The target is 2-amino-4-hydroxy-6-hydroxymethyldihydropteridine pyrophosphokinase from Verrucomicrobiota.

Target sequence: MSSDLADRAWVALGSNLGAPQDTVARAMDALEPLSAAPLLRSSLWWSTPVDCPPGSPPFINAVVGLMPLADETPESLLQRLHEIENRFGRLPRKVVNEPRSLDLDLIAFRKDTRTGGGLILPHPRAHLRKFVLAPLAELAPDLILPGQTKSVSALLDQLTTGELVRKFQ

Starting binder sequence: RRRRENNGEGYTREEMIEIAPALYDNLEELFEEMGAPEEAQEEFIARYNELREAFLATEDDDERRARFEELIFYIFDVFEEVMR

In silico complex, binder last:
């Protein structure tokens, strides 16, 4: 595992509205300026919906690895991610749980940990989510997230069931 | 979306039974929106029903999971075809 991979922040992307493959691809482009080095981009992946309203369409998911800019913190990056999500929604938030065309989740920020105060790092459920682990394993199979003893690929392999994922072609 | 405890356990048989028809309904809506040819819709319906029947007939847990995956991945294939 390259030490460069451990120095990155990892962001998961998801969309199931409109043309989700286009939305996720455009979101990756929008994340590029947040990285001090070329953005690592996974393939696009289909996934069955998890924690979604009944009848939800399938998702397109991906992961990117960015090199944080100087002075970026997990909290400041999270704020930038929220700003990007809002641009893709094009609507102000007027109602709790109003649908968005794009979800961005901060999975990890280097080796940083947060345990409270509105931000939990690494993301508290990433190690249980195939739609995060599959694209992340594509980029960093040997990465060990803070708080884990197994690599990303080992975590993925131990998830015998759950949502189904497959590369978008 | 119904929240469920995720401790590494997979979909129950009951969840599998519900998930595939929900995705099928979404694909049907896409066919209507795109004006897909009737022949393509008939082929999808026939193959979907064949795969769903095989899934429902299976009593072994490992085989059921494999047949469920086959059914879902076929639905994904059709989504990709229609979206192209």

Nothing here has been measured in the laboratory: every structure and every effect on binding is a computed prediction.

## Variant 1: position 23

Q: Does the binder bind the target better with Leu23Phe?

A: Yes, it is predicted to bind better than the starting design. Leu23, in the binder's first helix, rests against the target's Pro57 and Pro58. Phenylalanine keeps both and also reaches Thr48 and Pro49, probably because its broad ring can span these proline-rich loop segments. The binder shifts, gaining packing against the target's Gln21, Gly55 and Leu164 while losing contact with Ser47 and hydrogen bonds to Ser56 and Thr161. This variant becomes the reference, the best design so far, on which new replacements are made and judged.

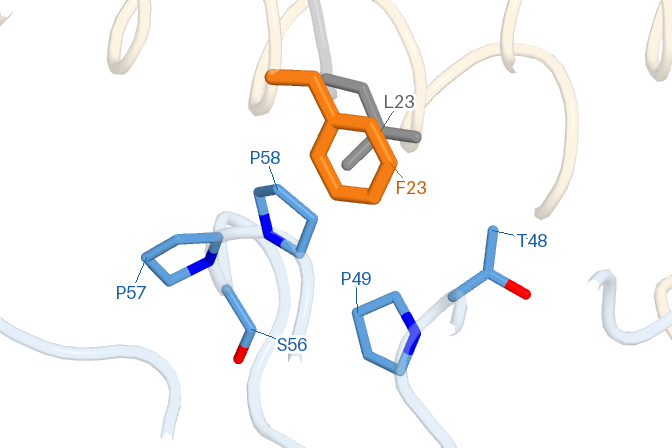
Leu23Phe beside the target's Thr48, Pro49, Pro57 and Pro58, with the old side chain in gray, the new one in orange and target residues in blue. These views use one predicted model apiece and draw its polar contacts as dashes; some don't hold up in repeat predictions, and the text doesn't count them.

## Variant 2: position 9

Q: How does Glu9Asp alter the interaction with the target?

A: The predicted interaction is essentially unaltered. The binder's Glu9 lies in a loop and only grazes the target's Thr161 and Gly162. Aspartate, shorter but equally charged, brushes Thr160 and Gly162, so little seems to be at stake. The reference stands.

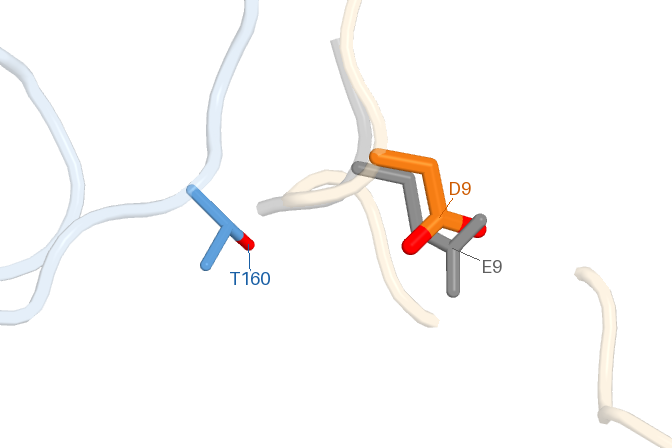
Glu9Asp near the target's Thr160.

## Variant 3: position 26

Q: Suppose Asn26Gln were introduced. What would happen to binding?

A: Probably little, by the prediction. Asn26, in the binder's first helix, lies against the target's Pro57, and the longer amide of glutamine does the same. The replacement is not kept.

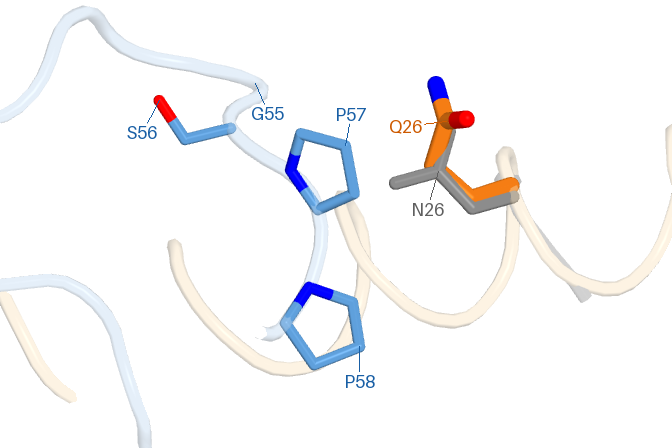
Asn26Gln beside the target's loop from Gly55 to Pro58.

## Variant 4: positions 1 and 80

Q: Is binding better with Arg1Phe + Glu80Leu?

A: No, it is predicted to be far worse, and the variant is dropped. The binder's Arg1 has no lasting contact with the target. Glu80, in its third helix, forms a salt bridge with the target's Arg166, hydrogen-bonds to Trp46 and the Gln169 backbone, and packs against Trp46, Phe168 and Gln169. The variant cannot be placed reliably on the target. Leucine's inability to make those polar bonds is a plausible cause, though neither replacement is tried alone.

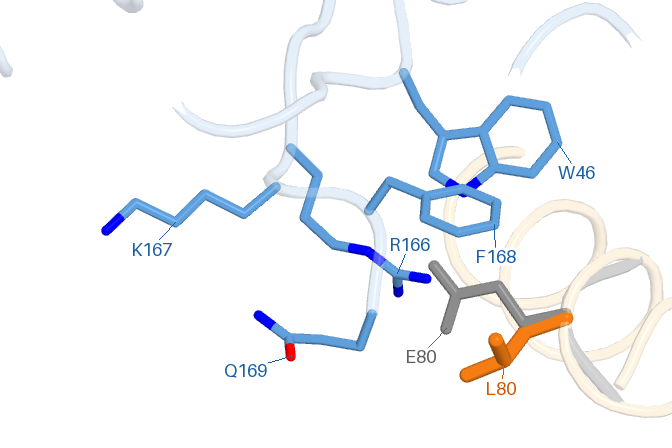
Glu80Leu near the target's Trp46, Arg166, Phe168 and Gln169, with the variant laid onto the reference's pose.

## Variant 5: positions 10 and 68

Q: What effect does Gly10Leu + Phe68Leu have on the interaction?

A: The predicted interaction is greatly diminished. Binder loop position 10 only skims the target's Thr161 and Gly162 with either residue. In the third helix, Phe68 leans on the target's Leu164, a contact the smaller leucine does not hold. The binder's Tyr11 and Phe23 also lose the target's Thr48, although Phe76 regains Ser47. Lost hydrophobic packing could be responsible, as could a loop that needs glycine's flexibility. Neither replacement is kept.

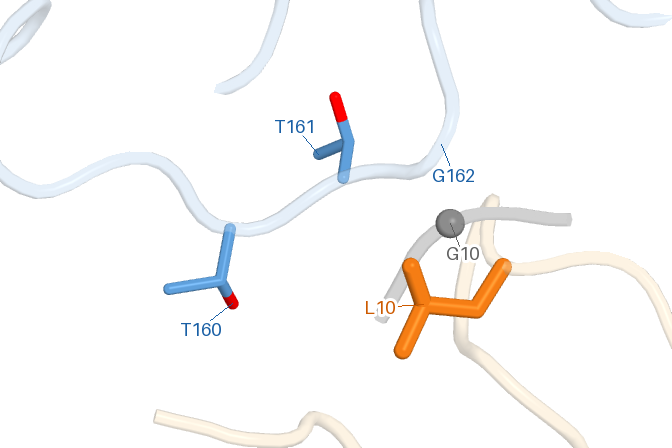
Gly10Leu beside the target's Thr160, Thr161 and Gly162.

## Variant 6: positions 21 and 80

Q: If Pro21Ala + Glu80Ser were introduced, what would happen to binding?

A: It would be expected to improve, and this variant becomes the reference. Binder position 21 makes no regular target contact before or after, though alanine generally suits a helix better than proline. Ser80 keeps the hydrogen bond to the target's Trp46 and the packing on Phe168, but gives up Arg166 and Gln169. As the binder shifts, its Phe76 regains the target's Ser47, its Phe73 loses a backbone hydrogen bond to Arg166, and its Glu5 nears the like-charged Asp51.

Either replacement may supply the gain. The salt bridge from position 80 appears dispensable, while the bond to Trp46, which serine can make and leucine cannot, may matter more.

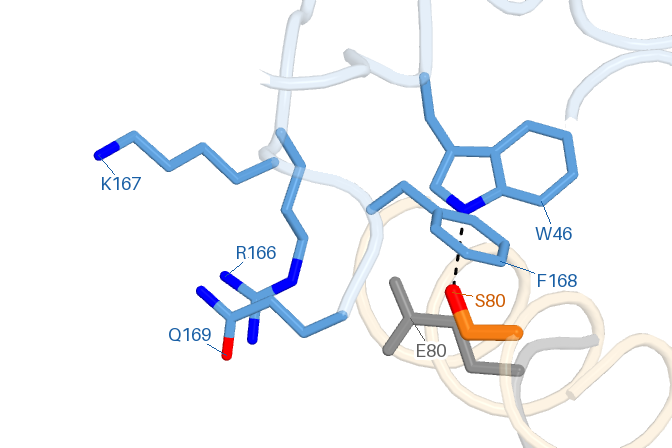
Glu80Ser beside the target's Trp46, Arg166, Phe168 and Gln169.

## Variant 7: position 73

Q: Does Phe73Gln make the binder bind better?

A: No, predicted binding is much worse. Phe73, in the binder's third helix, packs against Arg166 on a target strand. With glutamine there, no dependable binding arrangement emerges. This lone replacement suggests that the site needs a large nonpolar surface against the arginine, which a flexible amide does not provide. Phe73 stays.

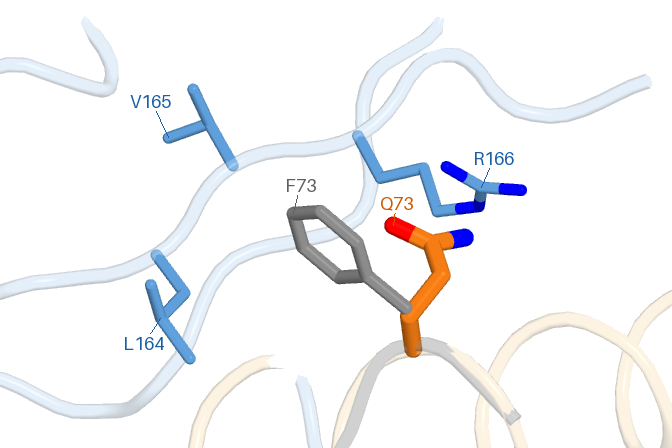
Phe73Gln near the target's Leu164, Val165 and Arg166, with the variant laid onto the reference's pose.

## Variant 8: positions 4 and 26

Q: How does Arg4Lys + Asn26Gly change the interaction?

A: It leaves the predicted interaction about the same. The binder's loop residue Arg4 scarcely reaches the target's Val50, and lysine makes no persistent contact. In this reference, the binder's Asn26 hydrogen-bonds to the target's Gly55 backbone and packs on Pro57; glycine does neither. Meanwhile the binder's Glu15 and Ile19 settle against the target's Pro54, and its Glu5 moves away from Asp51, which may offset the loss. The reference is unchanged.

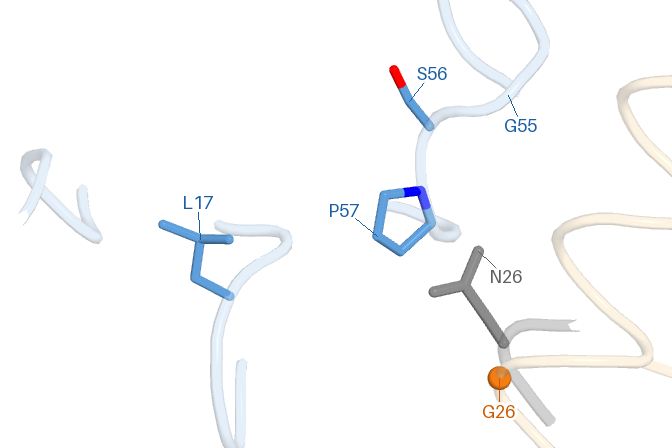
Asn26Gly near the target's Gly55, Ser56 and Pro57.

## Variant 9: positions 26 and 69

Q: Suppose the binder carried Asn26Gln + Glu69Asp. How would it bind?

A: It is predicted to bind more weakly, so both replacements are discarded. The binder's Gln26 keeps the target's Pro57 but loses the hydrogen bond to Gly55. In the third helix, Asp69 touches the target's Leu164 as Glu69 does. Elsewhere, the binder's Phe76 gains the target's Thr48, and its Glu5 leaves Asp51.

Since earlier variants tolerate changes at position 26, suspicion falls on aspartate, a poorer helix former than glutamate. It is not tried alone, however, and the contacts give no clear explanation.

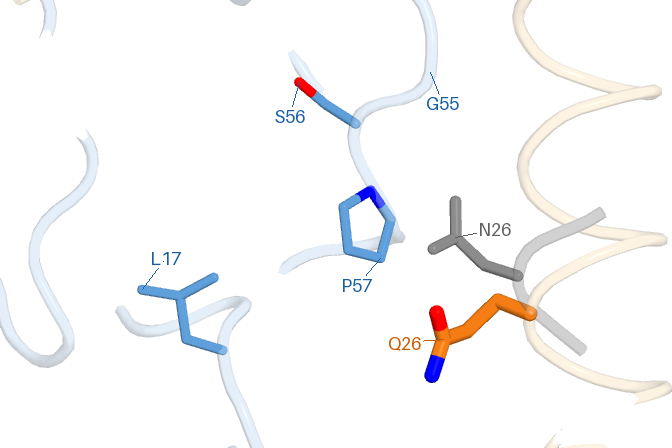
Asn26Gln near the target's Gly55, Ser56 and Pro57.

## Variant 10: positions 28 and 79

Q: Does the binder bind better with Glu28Lys + Phe79Leu?

A: Yes, binding is predicted to be better, and this variant becomes the reference. Position 28, in the binder's first helix, reverses its charge without engaging the target. In the third helix, Leu79 packs against the target's Trp46 and Pro58 just as Phe79 does, and the binder's Asn26 now reaches Pro58 too. The smaller hydrophobic side chain may allow a closer fit, or lysine may help the binder's charge balance; the two effects cannot be separated.

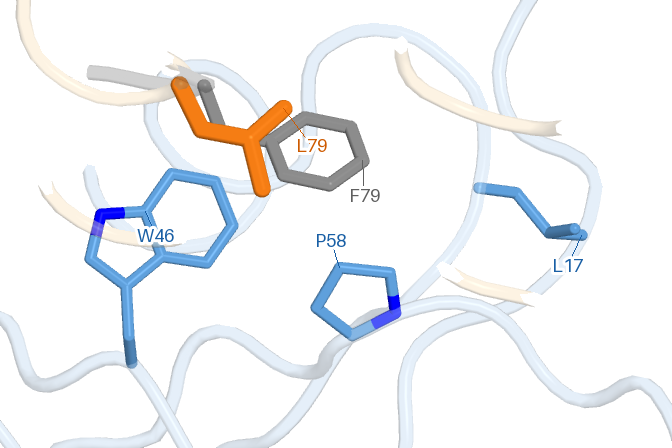
Phe79Leu near the target's Leu17, Trp46 and Pro58.

## Variant 11: positions 18 and 84

Q: What does Glu18Asn + Arg84Gln do to the interaction?

A: The computed interaction hardly changes. Glu18, in the binder's first helix, just brushes the target's Pro54, and asparagine loses that touch. At the binder's C-terminus, Arg84 packs against the target's Gln169, whereas glutamine hydrogen-bonds to that residue's backbone. This looks like an even trade, and the reference stands.

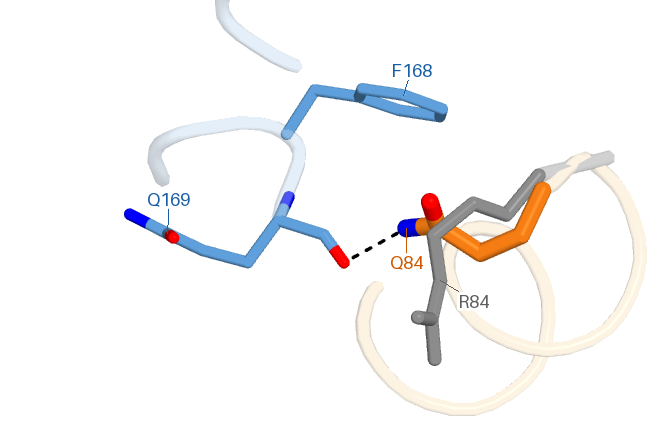
Arg84Gln beside the target's Phe168 and Gln169.

## Variant 12: position 18

Q: If Glu18Gln were introduced, what would become of binding?

A: The prediction is for little change. The binder's uncharged Gln18 packs against the target's Pro54 rather than grazing it, joined by Glu15 and Ile19, while its Asn26 loses the target's Pro57. Contact seems to move along this target loop without net benefit. Glu18 is retained.

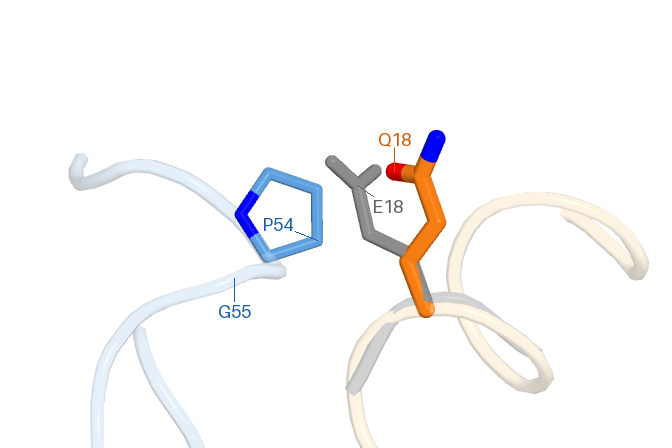
Glu18Gln beside the target's Pro54 and Gly55.

## Variant 13: positions 9 and 84

Q: Is the target bound better with Glu9Gln + Arg84His?

A: No, predicted binding is about the same. The binder's Glu9 has a backbone-to-backbone hydrogen bond with the target's Gly162 in this reference, which fades to a faint touch with glutamine. His84 keeps arginine's packing on the target's Gln169 and adds a hydrogen bond to its backbone. Again the binder's Glu15 and Ile19 gain Pro54 as Asn26 loses Pro57. Gains and losses may cancel, and neither replacement is kept.

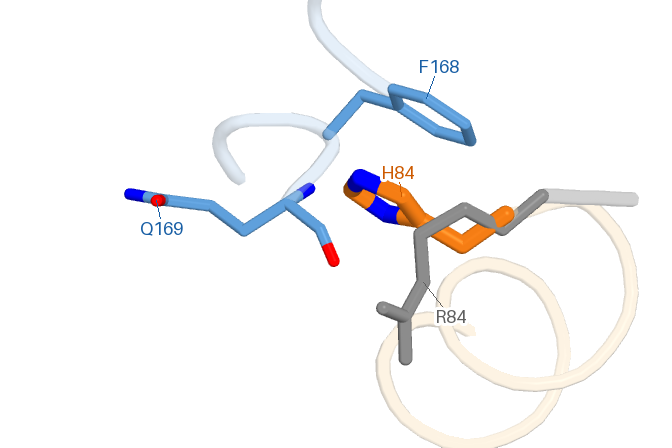
Arg84His beside the target's Phe168 and Gln169.

## Variant 14: positions 11 and 77

Q: How does Tyr11Trp + Asp77Gly affect the interaction?

A: The modelled interaction is sharply diminished. The binder's loop residue Tyr11 hydrogen-bonds to the target's Thr48 and the Pro49 backbone. Tryptophan, lacking the hydroxyl, loses both bonds but still packs on Thr48, Gly162 and Glu163. In the third helix, Gly77 gives up Asp77's salt bridge to the target's Arg166 and may loosen the helix.

The binder's Ile19 and Leu79 also lose the target's Pro49 and Pro58, respectively, and new hydrogen bonds from Phe73 to Arg166 and Ser80 to Phe168 apparently do not compensate. Either replacement could be responsible, and both are dropped.

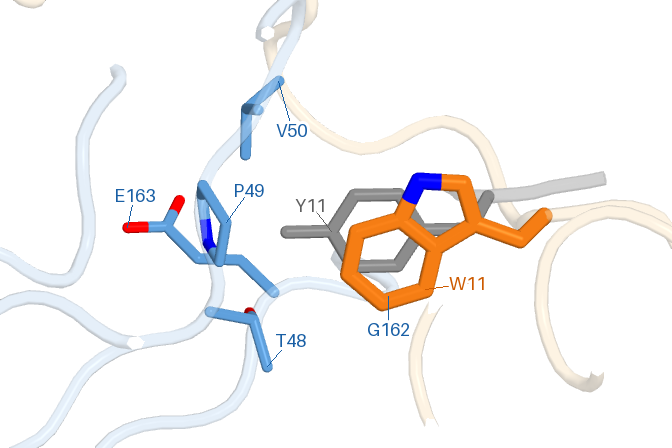
Tyr11Trp among the target's Thr48, Pro49, Gly162 and Glu163.

## Variant 15: positions 73 and 76

Q: Suppose Phe73Val + Phe76Asp were introduced. What would happen to binding?

A: It is predicted to weaken severely. On the binder's third helix, Phe73 covers the target's Leu164 and Arg166, and Phe76 covers Trp46, Ser47 and Arg166. The variant has no trustworthy placement on the target. Valine is probably too small to stand in for a ring, and aspartate would put a charge against Trp46, though the share of each is unknown. Both phenylalanines stay.

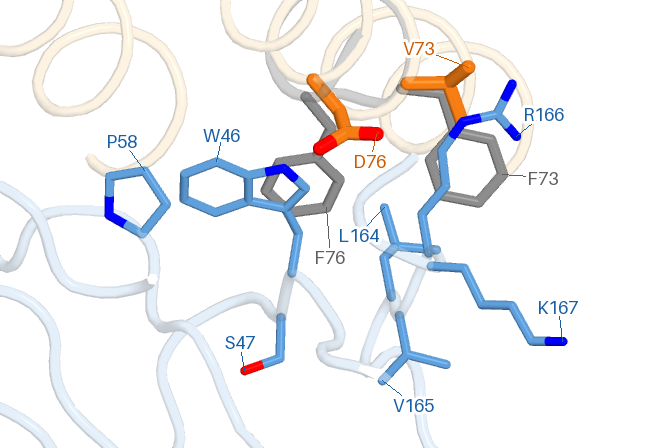
Phe73Val + Phe76Asp near the target's Trp46, Ser47, Leu164 and Arg166, with the variant laid onto the reference's pose.

## Variant 16: position 84

Q: Does the binder bind the target better with Arg84Ile?

A: No, it is predicted to bind worse. The binder's Arg84 packs against the target's Gln169, while isoleucine finds no stable contact. Arginine, glutamine and histidine all engage Gln169, which suggests that this end of the binder suits a polar side chain better than a branched hydrophobic one. Arg84 is kept.

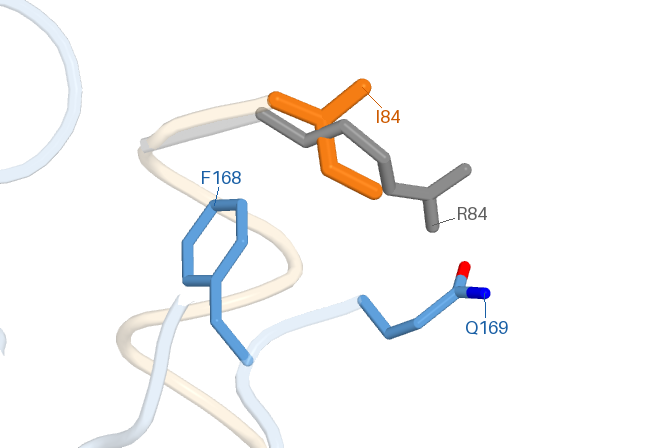
Arg84Ile near the target's Phe168 and Gln169.

## What this target wants from a binder

The best design overall is variant 10, which carries Pro21Ala + Leu23Phe + Glu28Lys + Phe79Leu + Glu80Ser. It is predicted to bind far better than the starting design, with a confidently modelled interface.

Final binder sequence: RRRRENNGEGYTREEMIEIAAAFYDNLKELFEEMGAPEEAQEEFIARYNELREAFLATEDDDERRARFEELIFYIFDVLSEVMR

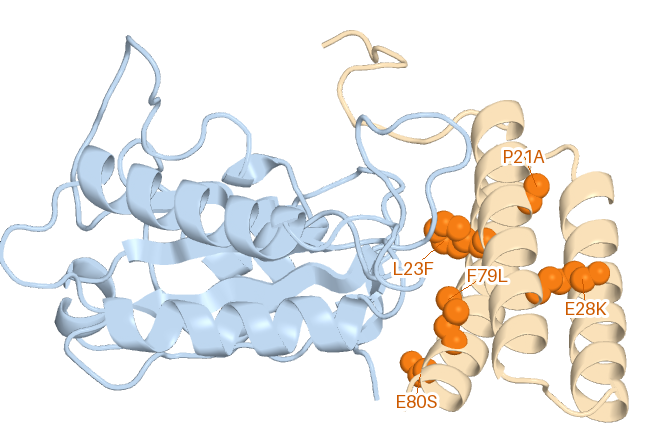
The final complex, with the target in pale blue, the binder in pale orange and the side chains that differ from the start as orange spheres.

The predictions favor a largely hydrophobic face on the binder's third helix. Phe68, Ile72 and Phe73 cover the target's Leu164, Phe73 and Phe76 lie against Arg166, and Phe76, Leu79 and Met83 meet Trp46. In the first helix, they favor phenylalanine over leucine at position 23, spanning the target's Thr48, Pro49, Pro57 and Pro58. The rings at 23 and 73 have the clearest support, since each position is tested alone.

Around this packing, the predictions favor a few polar partners on the binder: Tyr11 for the target's Thr48 and Pro49, Asp77 for Arg166, a hydrogen-bonding residue such as serine at 80 for Trp46, and a polar residue at 84 for Gln169. Binder positions 4, 9, 18 and 26 appear tolerant of the replacements tried.

The predictions argue against glutamine at binder position 73 and isoleucine at 84. With less certainty, because the evidence comes from paired replacements, they also argue against shrinking the rings at 68 and 73, placing a charge at 76, replacing Gly10, shortening Glu69, or removing the polar bonds made at 11, 77 and 80.